Fitting an antibody to an acidic helical surface

A surface crowded with aspartates and glutamates poses an awkward chemical problem. Its carboxylates are costly to strip of water, yet a binder has to work around them to reach the aromatic and aliphatic side chains in between. The target here, a cell surface protein from Fusobacterium (possibly a single domain of it), presents such a mixture on a mostly helical site.

The target sequence is: MMLVFWKVLGAISLFNLLKPNQNDSNLNYEIEELKEKVNYLERDKKRSELKKEIKNLKYNISKIDREIDNWDCGVEAPYFQNLCEEVAQLELKLFKLEHKLEHLDSYY

The starting antibody Fv is: VH: EVQLVESGGGLVQPGGSLRLSCAASGFFILARIIHWVRQAPGKGLEWVAAIRPVFGEIYYADSVKGRFTISADTSKNTAYLQMNSLRAEDTAVYYCSRQRIFSPFDVWGQGTLVTVSS VL: DIQMTQSPSSLSASVGDRVTITCRASQDINNYLAWYQQKPGKAPKLLIYSATSLESGVPSRFSGSRSGTDFTLTISSLQPEDFATYYCQQLYSISTTFGQGTKVEIK

Co-folded model of the target and the binder:
Amino acid sequence: MMLVFWKVLGAISLFNLLKPNQNDSNLNYEIEELKEKVNYLERDKKRSELKKEIKNLKYNISKIDREIDNWDCGVEAPYFQNLCEEVAQLELKLFKLEHKLEHLDSYY
Amino acid sequence: EVQLVESGGGLVQPGGSLRLSCAASGFFILARIIHWVRQAPGKGLEWVAAIRPVFGEIYYADSVKGRFTISADTSKNTAYLQMNSLRAEDTAVYYCSRQRIFSPFDVWGQGTLVTVSS
Amino acid sequence: DIQMTQSPSSLSASVGDRVTITCRASQDINNYLAWYQQKPGKAPKLLIYSATSLESGVPSRFSGSRSGTDFTLTISSLQPEDFATYYCQQLYSISTTFGQGTKVEIK
């Protein structure tokens, strides 16, 4: 989406440069307005992708937690050890993603 | 039912030792972080130690480093706090509690009283 | 170490009053903060998690808010059963820390 959107905005900007201009102040204003819009949309896309990744990660963590909580074999089983290690690693990843999301939200 | 039960508190002389137990039921301590938190009479909550058994991660408050040892026996689903070189200021109710990383302590035991007095 | 500075240490209020308790973290802890209520002789009870989220079964008069490293617990209309001591706790590190506590007394 970002690459496609950037190509569209690039095409719009090029199109405006090819039209006759009445003065450079109007063109410069339009360029700055488009830059601001692109920056906003880029941040919005990153936020949306990150929220989706966080949601998927929370779902995966909850699936593993349910398997752990319903475990009815010995706790020394390698598979159970691996489940516990996996959920712990995913929780660390979630922490990093949530921290990244907070920094993106601070621009708004 | 998810439960934590502390035991092993009692009266001990300064310089003495005591071992507290935190028995878990309804969940596995291997997949969680187990904490000890103490509260001196009329005072606030003070974190003491934590263990994350799956990775063997152990953490201590500065006030107990070198004197206390936290451990876990995952086959018995029980965490322990070995308290050595006890001092009067260690007198407190000791709680154990459960945590998933970055989440609140959602299960607390009833507490066990440790009194360090001559 | 992450320090949690809680204030006030105690307060007296009447039933129906709006009560505000604050905690300040010594560094950024994101939203990894919890609020607990403790009554004499009992283990602490979770009220608020993730700085602003109300725990299941907790009355809606309790709310949490965050502004940077400043966190606030608010009781919108104090009830007789709210007479207790309240603690904040940072959960950013496994080496967690509690605020000093706020004793709420009903006049």
């Amino acid at each position: 989406m970002m690459l496609v959107f950037w190509k569209v905005l690039g095409a719009i900007s090029l199109f405006n440069l090819l039209k006759p201009n009445q003065n450079d102040s109007n063109l410069n204003y339009e360029i700055e307005e488009l830059k601001e819009k692109v920056n906003y949309l880029e941040r919005d896309k990153k936020r949306s992708e990150l929220k989706k990744e966080i949601k998927n990660l929370k779902y995966n963590i909850s699936k593993i937690d349910r398997e752990i909580d319903n475990w009815d074999c010995g706790v020394e089983a390698p598979y159970f050890q691996n489940l516990c290690e996996e959920v712990a690693q995913l929780e660390l990843k979630l922490f990093k993603l949530e921290h990244k999301l907070e920094h993106l939200d601070s621009y708004y | 039912e998810v439960q934590l039960v502390e035991s092993g508190g009692g009266l001990v002389q300064p310089g003495g030792s005591l071992r507290l137990s935190c028995a878990a039921s309804g969940f596995f301590i291997l997949a969680r972080i187990i904490h000890w938190v103490r509260q001196a009479p009329g005072k606030g909550l003070e974190w003491v130690a934590a263990i994350r058994p799956v990775f063997g991660e152990i953490y201590y408050a500065d006030s107990v480093k070198g004197r206390f040892t936290i451990s876990a026996d995952t086959s018995k689903n029980t965490a322990y706090l070995q308290m050595n070189s006890l001092r009067a200021e260690d007198t407190a109710v000791y709680y154990c509690s459960r945590q998933r990383i970055f989440s609140p302590f959602d299960v607390w035991g009833q507490g066990t009283l440790v009194t360090v007095s001559s | 170490d992450i320090q949690m500075t809680q204030s006030p240490s105690s307060l007296s209020a009447s039933v129906g009053d709006r009560v505000t308790i604050t905690c300040r973290a010594s560094q950024d802890i994101n939203n990894y903060l919890a609020w607990y209520q403790q009554k004499p002789g009992k283990a602490p009870k979770l009220l608020i998690y993730s700085a602003t989220s109300l725990e299941s079964g907790v009355p809606s008069r309790f709310s949490g808010s965050r502004s940077g490293t400043d966190f606030t617990l608010t009781i919108s209309s104090l009830q007789p059963e709210d007479f207790a001591t309240y603690y904040c706790q940072q959960l950013y590190s496994i080496s967690t820390t509690f605020g000093q506590g706020t004793k709420v007394e009903i006049k």

All structures and binding outcomes here are computational predictions, and none has been measured. Antibody residues carry H: or L: for the heavy or light chain, target residues have no prefix, and numbering is sequential along each chain.

At the start, H:Phe28, H:Leu30 and H:Ala31 cover a largely hydrophobic patch that includes Trp71, Phe80 and Cys84. H:Arg32, H:Arg52, H:Arg100 and L:Arg66 pair with acidic side chains, while H:Phe102, L:Tyr32 and L:Tyr92 gather around Phe95. Each candidate is made from the running best, initially this design, and compared with it.

Does H:Arg100Lys + H:Phe102Leu bind more tightly or more loosely than the running best? Neither; it is predicted to bind about as well. Lysine keeps the arginine's salt bridge to Asp65 but gives up Glu91, and leucine takes over the contact with Phe95. The link from H:100 to Glu91 therefore seems dispensable. The starting design stays.

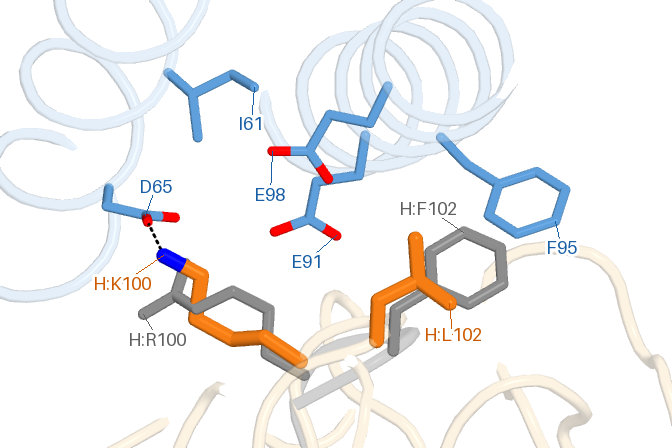
H:Arg100Lys + H:Phe102Leu near Asp65, Glu91 and Phe95, with old side chains in gray, new ones in orange and target residues in blue. The close-ups each come from a single predicted structure, whose polar contacts are dashed; the text counts only contacts that most of the models share.

Suppose H:Ile101Leu + L:Asn30Asp were present: would the antibody become a poorer binder? No, a better one in the prediction, and both mutations are kept. Leucine still rests against Glu91 and also reaches Leu92. L:Asp30 trades the asparagine's hydrogen bond to Glu102 for bonds to His99 and His103, natural partners for a carboxylate. Elsewhere, L:Asp28 gains a hydrogen bond to His103, and H:Arg52 gains one to the Ala88 backbone. Either mutation could be responsible.

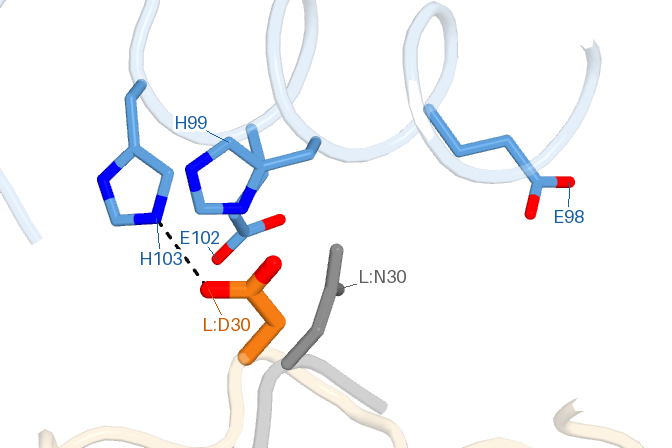
L:Asn30Asp beside Glu98, His99, Glu102 and His103.

With H:Phe55Met + L:Tyr32Val, is binding tightened or loosened? Seemingly neither, as modelled, and the pair is set aside. Methionine holds Ala88 but lets go of Glu85, and valine meets Phe95 without the tyrosine's hydrogen bond to Glu98. H:Phe102 picks up Leu92, perhaps offsetting other losses, which include the bridge from H:Arg32 to Asp65. Neither replaced ring looks essential.

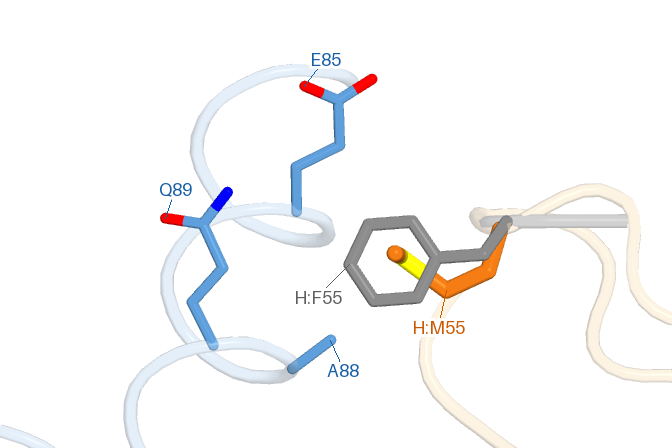
H:Phe55Met with Glu85, Ala88 and Gln89.

Is the H:Phe28Thr + H:Arg32Asn variant a stronger binder? No, it is predicted to be far weaker, and it is dropped. It removes both the ring lying against Trp71, Val75 and Phe80 and the charge paired with Asp65. The new residues cannot be placed reliably, so blaming those losses is an inference from the old contacts alone.

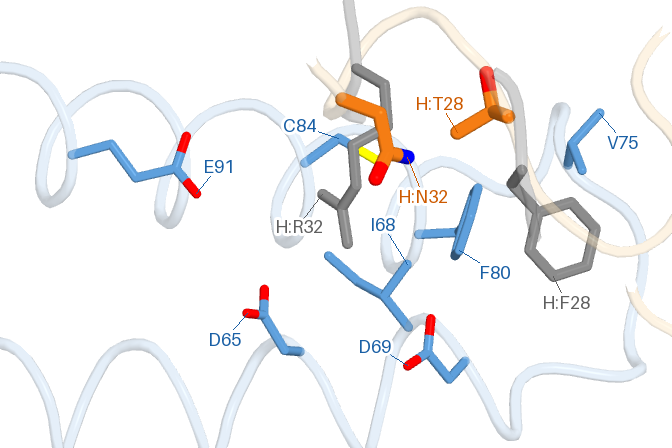
H:Phe28Thr + H:Arg32Asn with Asp65, Asp69, Val75 and Phe80.

Is binding impaired by H:Leu101Thr + L:Asp28Tyr? Yes, predicted binding is badly impaired, so neither is kept. Threonine hydrogen-bonds to Glu91 but loses Leu92, while tyrosine bonds to Glu102 where the aspartate bonded to His103. H:Arg52 also loses its bonds to Ala88 and Glu91, and H:Ala31 leaves Ile68. New hydrogen bonds may bring little when their partners were already satisfied by water.

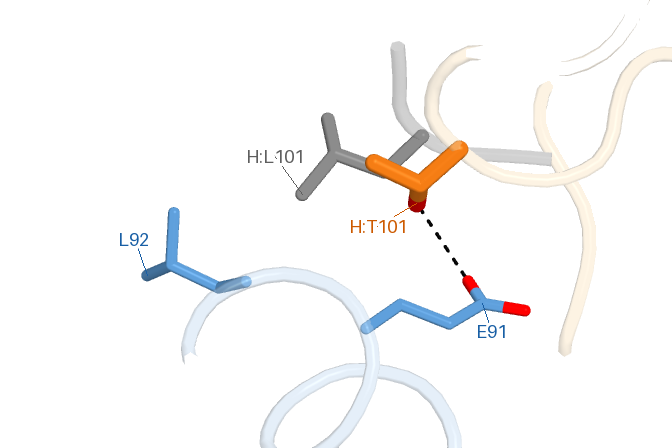
H:Leu101Thr next to Glu91 and Leu92.

What does H:Phe28Tyr + H:Phe55Leu do to the strength of the complex? It strengthens the modelled complex, and this becomes the running best. Tyrosine preserves the ring's contacts with Trp71, Val75 and Phe80, adds Ile68, and hydrogen-bonds to the backbone of Trp71. That residue lies in a loop, where backbone groups are often free to take a partner. H:Leu55 retains Ala88 and loses Glu85, so the tyrosine seems the likelier contributor, though it is not tested alone.

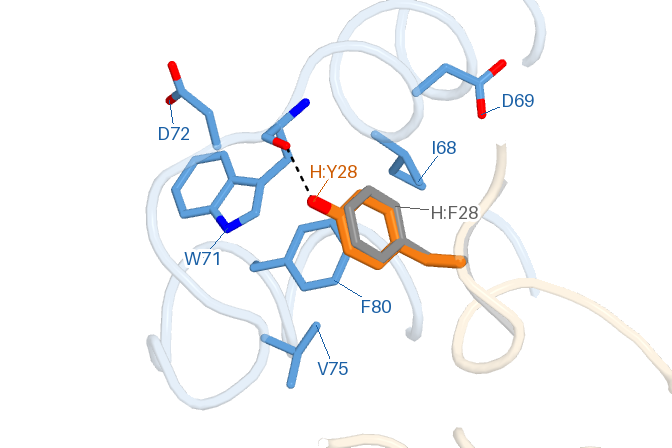
H:Phe28Tyr among Ile68, Trp71, Val75 and Phe80.

Does H:Tyr28Pro + H:Arg100Lys bind more tightly or more loosely than the running best? More loosely, the prediction says, and it is discarded. Of the tyrosine's partners, proline keeps only Phe80, while lysine maintains the bridge to Asp65. The antibody shifts, gaining contacts around Phe95 as H:Leu30 slips off Phe80. Since the lysine was tolerated earlier, suspicion falls on the proline.

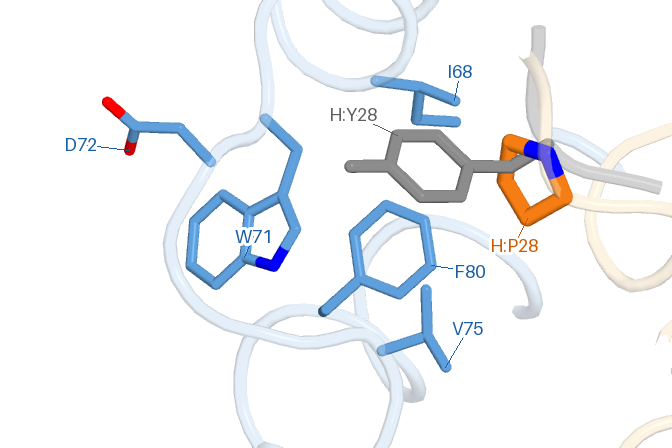
H:Tyr28Pro with Ile68, Trp71, Val75 and Phe80.

Would H:Arg52Asp + H:Phe102Leu make this a poorer binder? Yes, a much poorer one by computation, so the running best stands. H:Arg52 lay against Ala88 and paired with Glu91, whereas aspartate finds no lasting partner. Both light-chain aspartates lose His103 too. Leucine still meets Phe95, as it did when tolerated before, which suggests that the trouble is a negative charge facing an acidic helix.

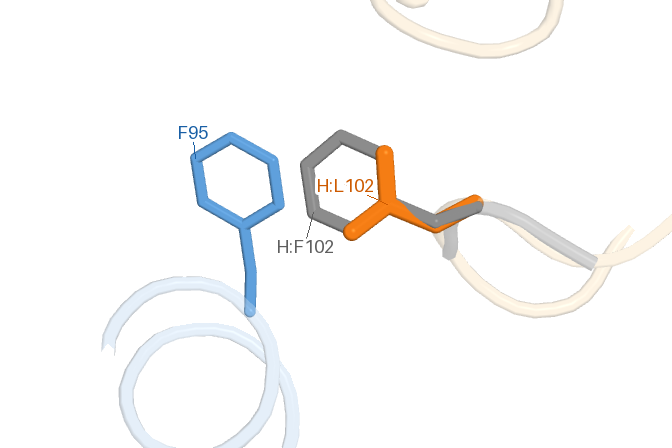
H:Phe102Leu beside Phe95.

Does H:Leu55Ile + L:Tyr32His tighten or loosen binding? Neither, by the look of the model, and it is not carried forward. Isoleucine loses the leucine's hold on Ala88, and histidine stays against Phe95 without bonding to Glu98. Both lost contacts appear to matter little.

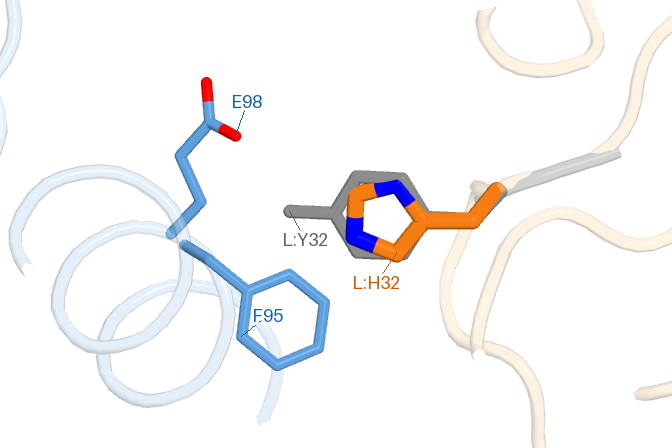
L:Tyr32His with Phe95 and Glu98.

Is H:Leu30Thr + H:Val54Met a stronger binder? No, it is expected to be much weaker and is rejected. Threonine still touches Phe80 and Cys84, and methionine still touches Cys84 and Glu85, so the local contacts do not explain the drop. Farther away, L:Asp28 and L:Asp30 lose their bonds to His103. A polar group on the hydrophobic patch, or extra bulk beside it, may unsettle the fit.

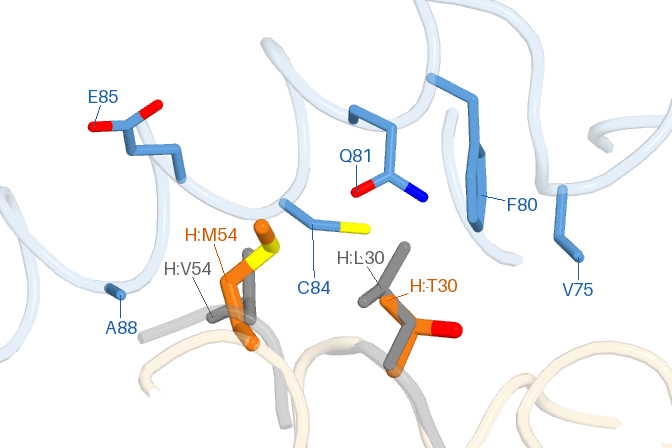
H:Leu30Thr + H:Val54Met near Phe80, Gln81, Cys84 and Glu85.

Does H:Leu30Arg + H:Leu101His impair binding? Yes, computed binding suffers, and both leucines stay. Arginine keeps Cys84 and hydrogen-bonds to Gln81 but leaves Phe80. Histidine bonds to Asp65 and Glu91 and touches Ile61, but leaves Leu92. Again, added polar contacts seem a poor exchange for hydrophobic side chains.

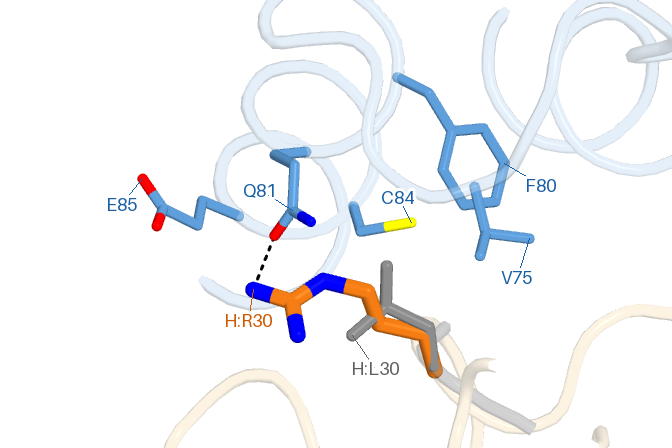
H:Leu30Arg with Phe80, Gln81 and Cys84.

How does H:Tyr28Phe + H:Arg52Lys affect the strength of the complex? It weakens the predicted complex and is left behind. Phenylalanine covers the same residues as tyrosine but cannot bond to the Trp71 backbone. Lysine, though still positive, only grazes the arginine's partners Ala88 and Glu91. Either loss could account for the result.

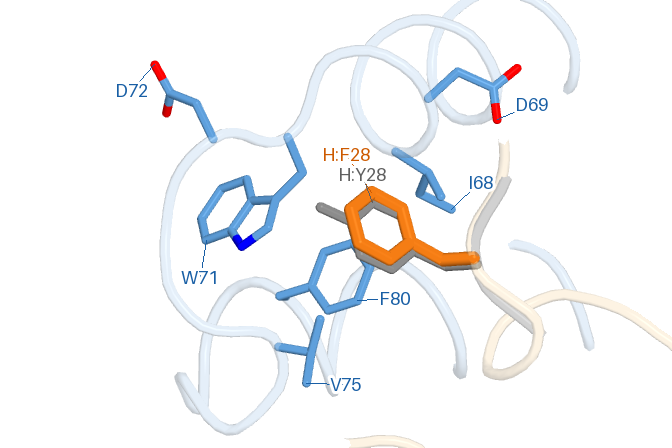
H:Tyr28Phe beside Ile68, Trp71, Val75 and Phe80.

Would H:Arg100Tyr + H:Phe102Asn hold the target more tightly or more loosely? More tightly, as predicted, making it the running best. Tyrosine lies against Asp65 in place of a salt bridge, and asparagine retains contact with Phe95. L:Tyr92 gains His99, while H:Arg52 loses Ala88 and Glu91. These contacts do not readily explain the gain, but they suggest that an acidic site need not be met with salt bridges everywhere.

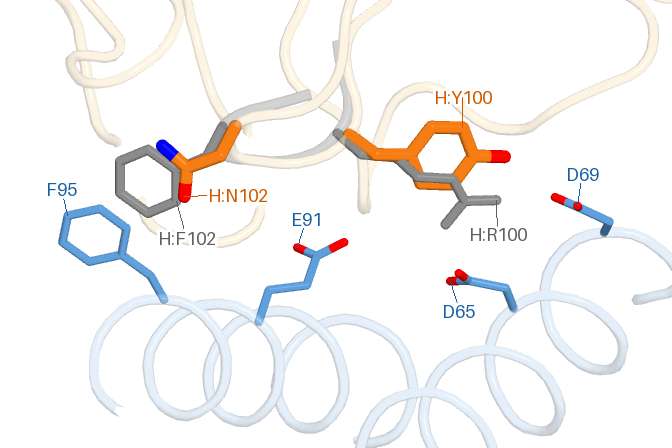
H:Arg100Tyr + H:Phe102Asn with Asp65, Asp69, Glu91 and Phe95.

Suppose H:Leu30Phe + L:Asp28Thr were added: would binding be poorer? No, it is modelled as about as good as before, and the running best is unchanged. Phenylalanine covers Phe80, Gln81 and Cys84 as leucine does, suggesting room for a larger hydrophobic group. Threonine makes no stable contact, shedding both a bond to His103 and a likely repulsion from Glu102. L:Asp30 also loses His103, while H:Arg52 regains Glu91.

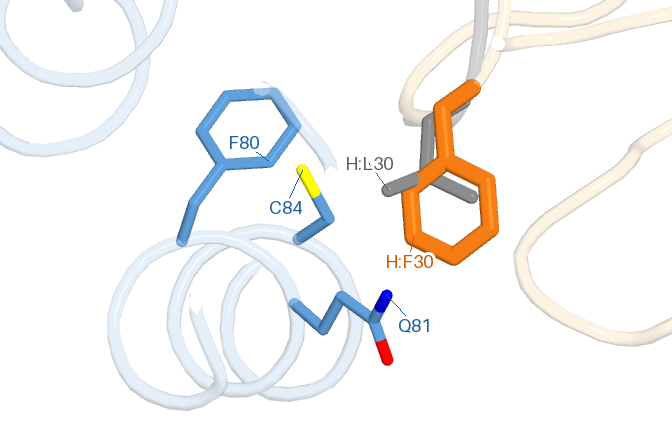
H:Leu30Phe next to Phe80, Gln81 and Cys84.

With H:Leu101Thr + H:Asn102Phe, is binding tightened or loosened? Loosened, going by the prediction, so neither is adopted. Threonine adds a hydrogen bond to the existing Glu91 contact, phenylalanine meets Phe95 as asparagine did, and L:Tyr92 loses His99. This fits a preference for leucine at H:101, although the reversal at H:102 may share the blame.

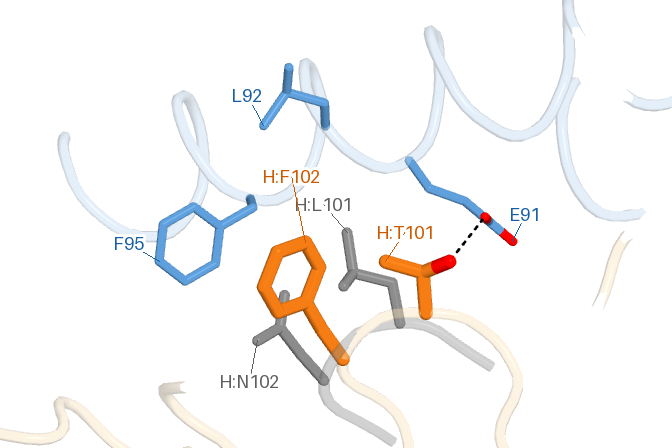
H:Leu101Thr + H:Asn102Phe near Glu91, Leu92 and Phe95.

The best design overall carries H:Phe28Tyr + H:Phe55Leu + H:Arg100Tyr + H:Ile101Leu + H:Phe102Asn + L:Asn30Asp. It is predicted to bind far better than the start, with a confidently modelled interface.

Its sequence is: VH: EVQLVESGGGLVQPGGSLRLSCAASGFYILARIIHWVRQAPGKGLEWVAAIRPVLGEIYYADSVKGRFTISADTSKNTAYLQMNSLRAEDTAVYYCSRQYLNSPFDVWGQGTLVTVSS VL: DIQMTQSPSSLSASVGDRVTITCRASQDIDNYLAWYQQKPGKAPKLLIYSATSLESGVPSRFSGSRSGTDFTLTISSLQPEDFATYYCQQLYSISTTFGQGTKVEIK

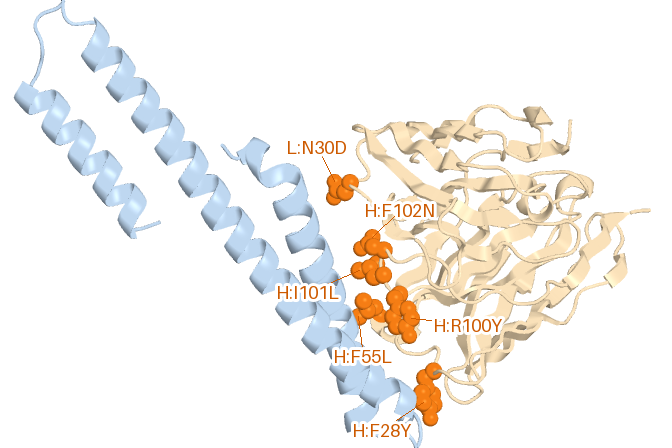
The whole final complex, with the target in pale blue, the antibody in pale orange and side chains that differ from the start as orange spheres.

What does this target want? Because the mutations come in pairs, preferences at single positions remain inferences. The predictions favor an aromatic ring at H:28, ideally a tyrosine that covers Val75 and Phe80 and bonds to the Trp71 backbone. They also favor leucine or phenylalanine at H:30 against Phe80 and Cys84, leucine at H:101 against Glu91, and aspartate at L:30 facing His99 and His103. H:Tyr100 and H:Asn102 do well together, while H:Arg32 and L:Arg66 supply positive charge opposite Asp65, Asp69 and Glu102. Phe95 stays covered, with latitude at L:32, and H:55 accepts several hydrophobic side chains.

The predictions disfavor removing the ring at H:28 or putting polar residues at H:30 or H:101, even when these add hydrogen bonds. Valine remains the safer choice at H:54, as does arginine at H:52, where a negative charge looks especially unwelcome although the salt bridge itself appears dispensable.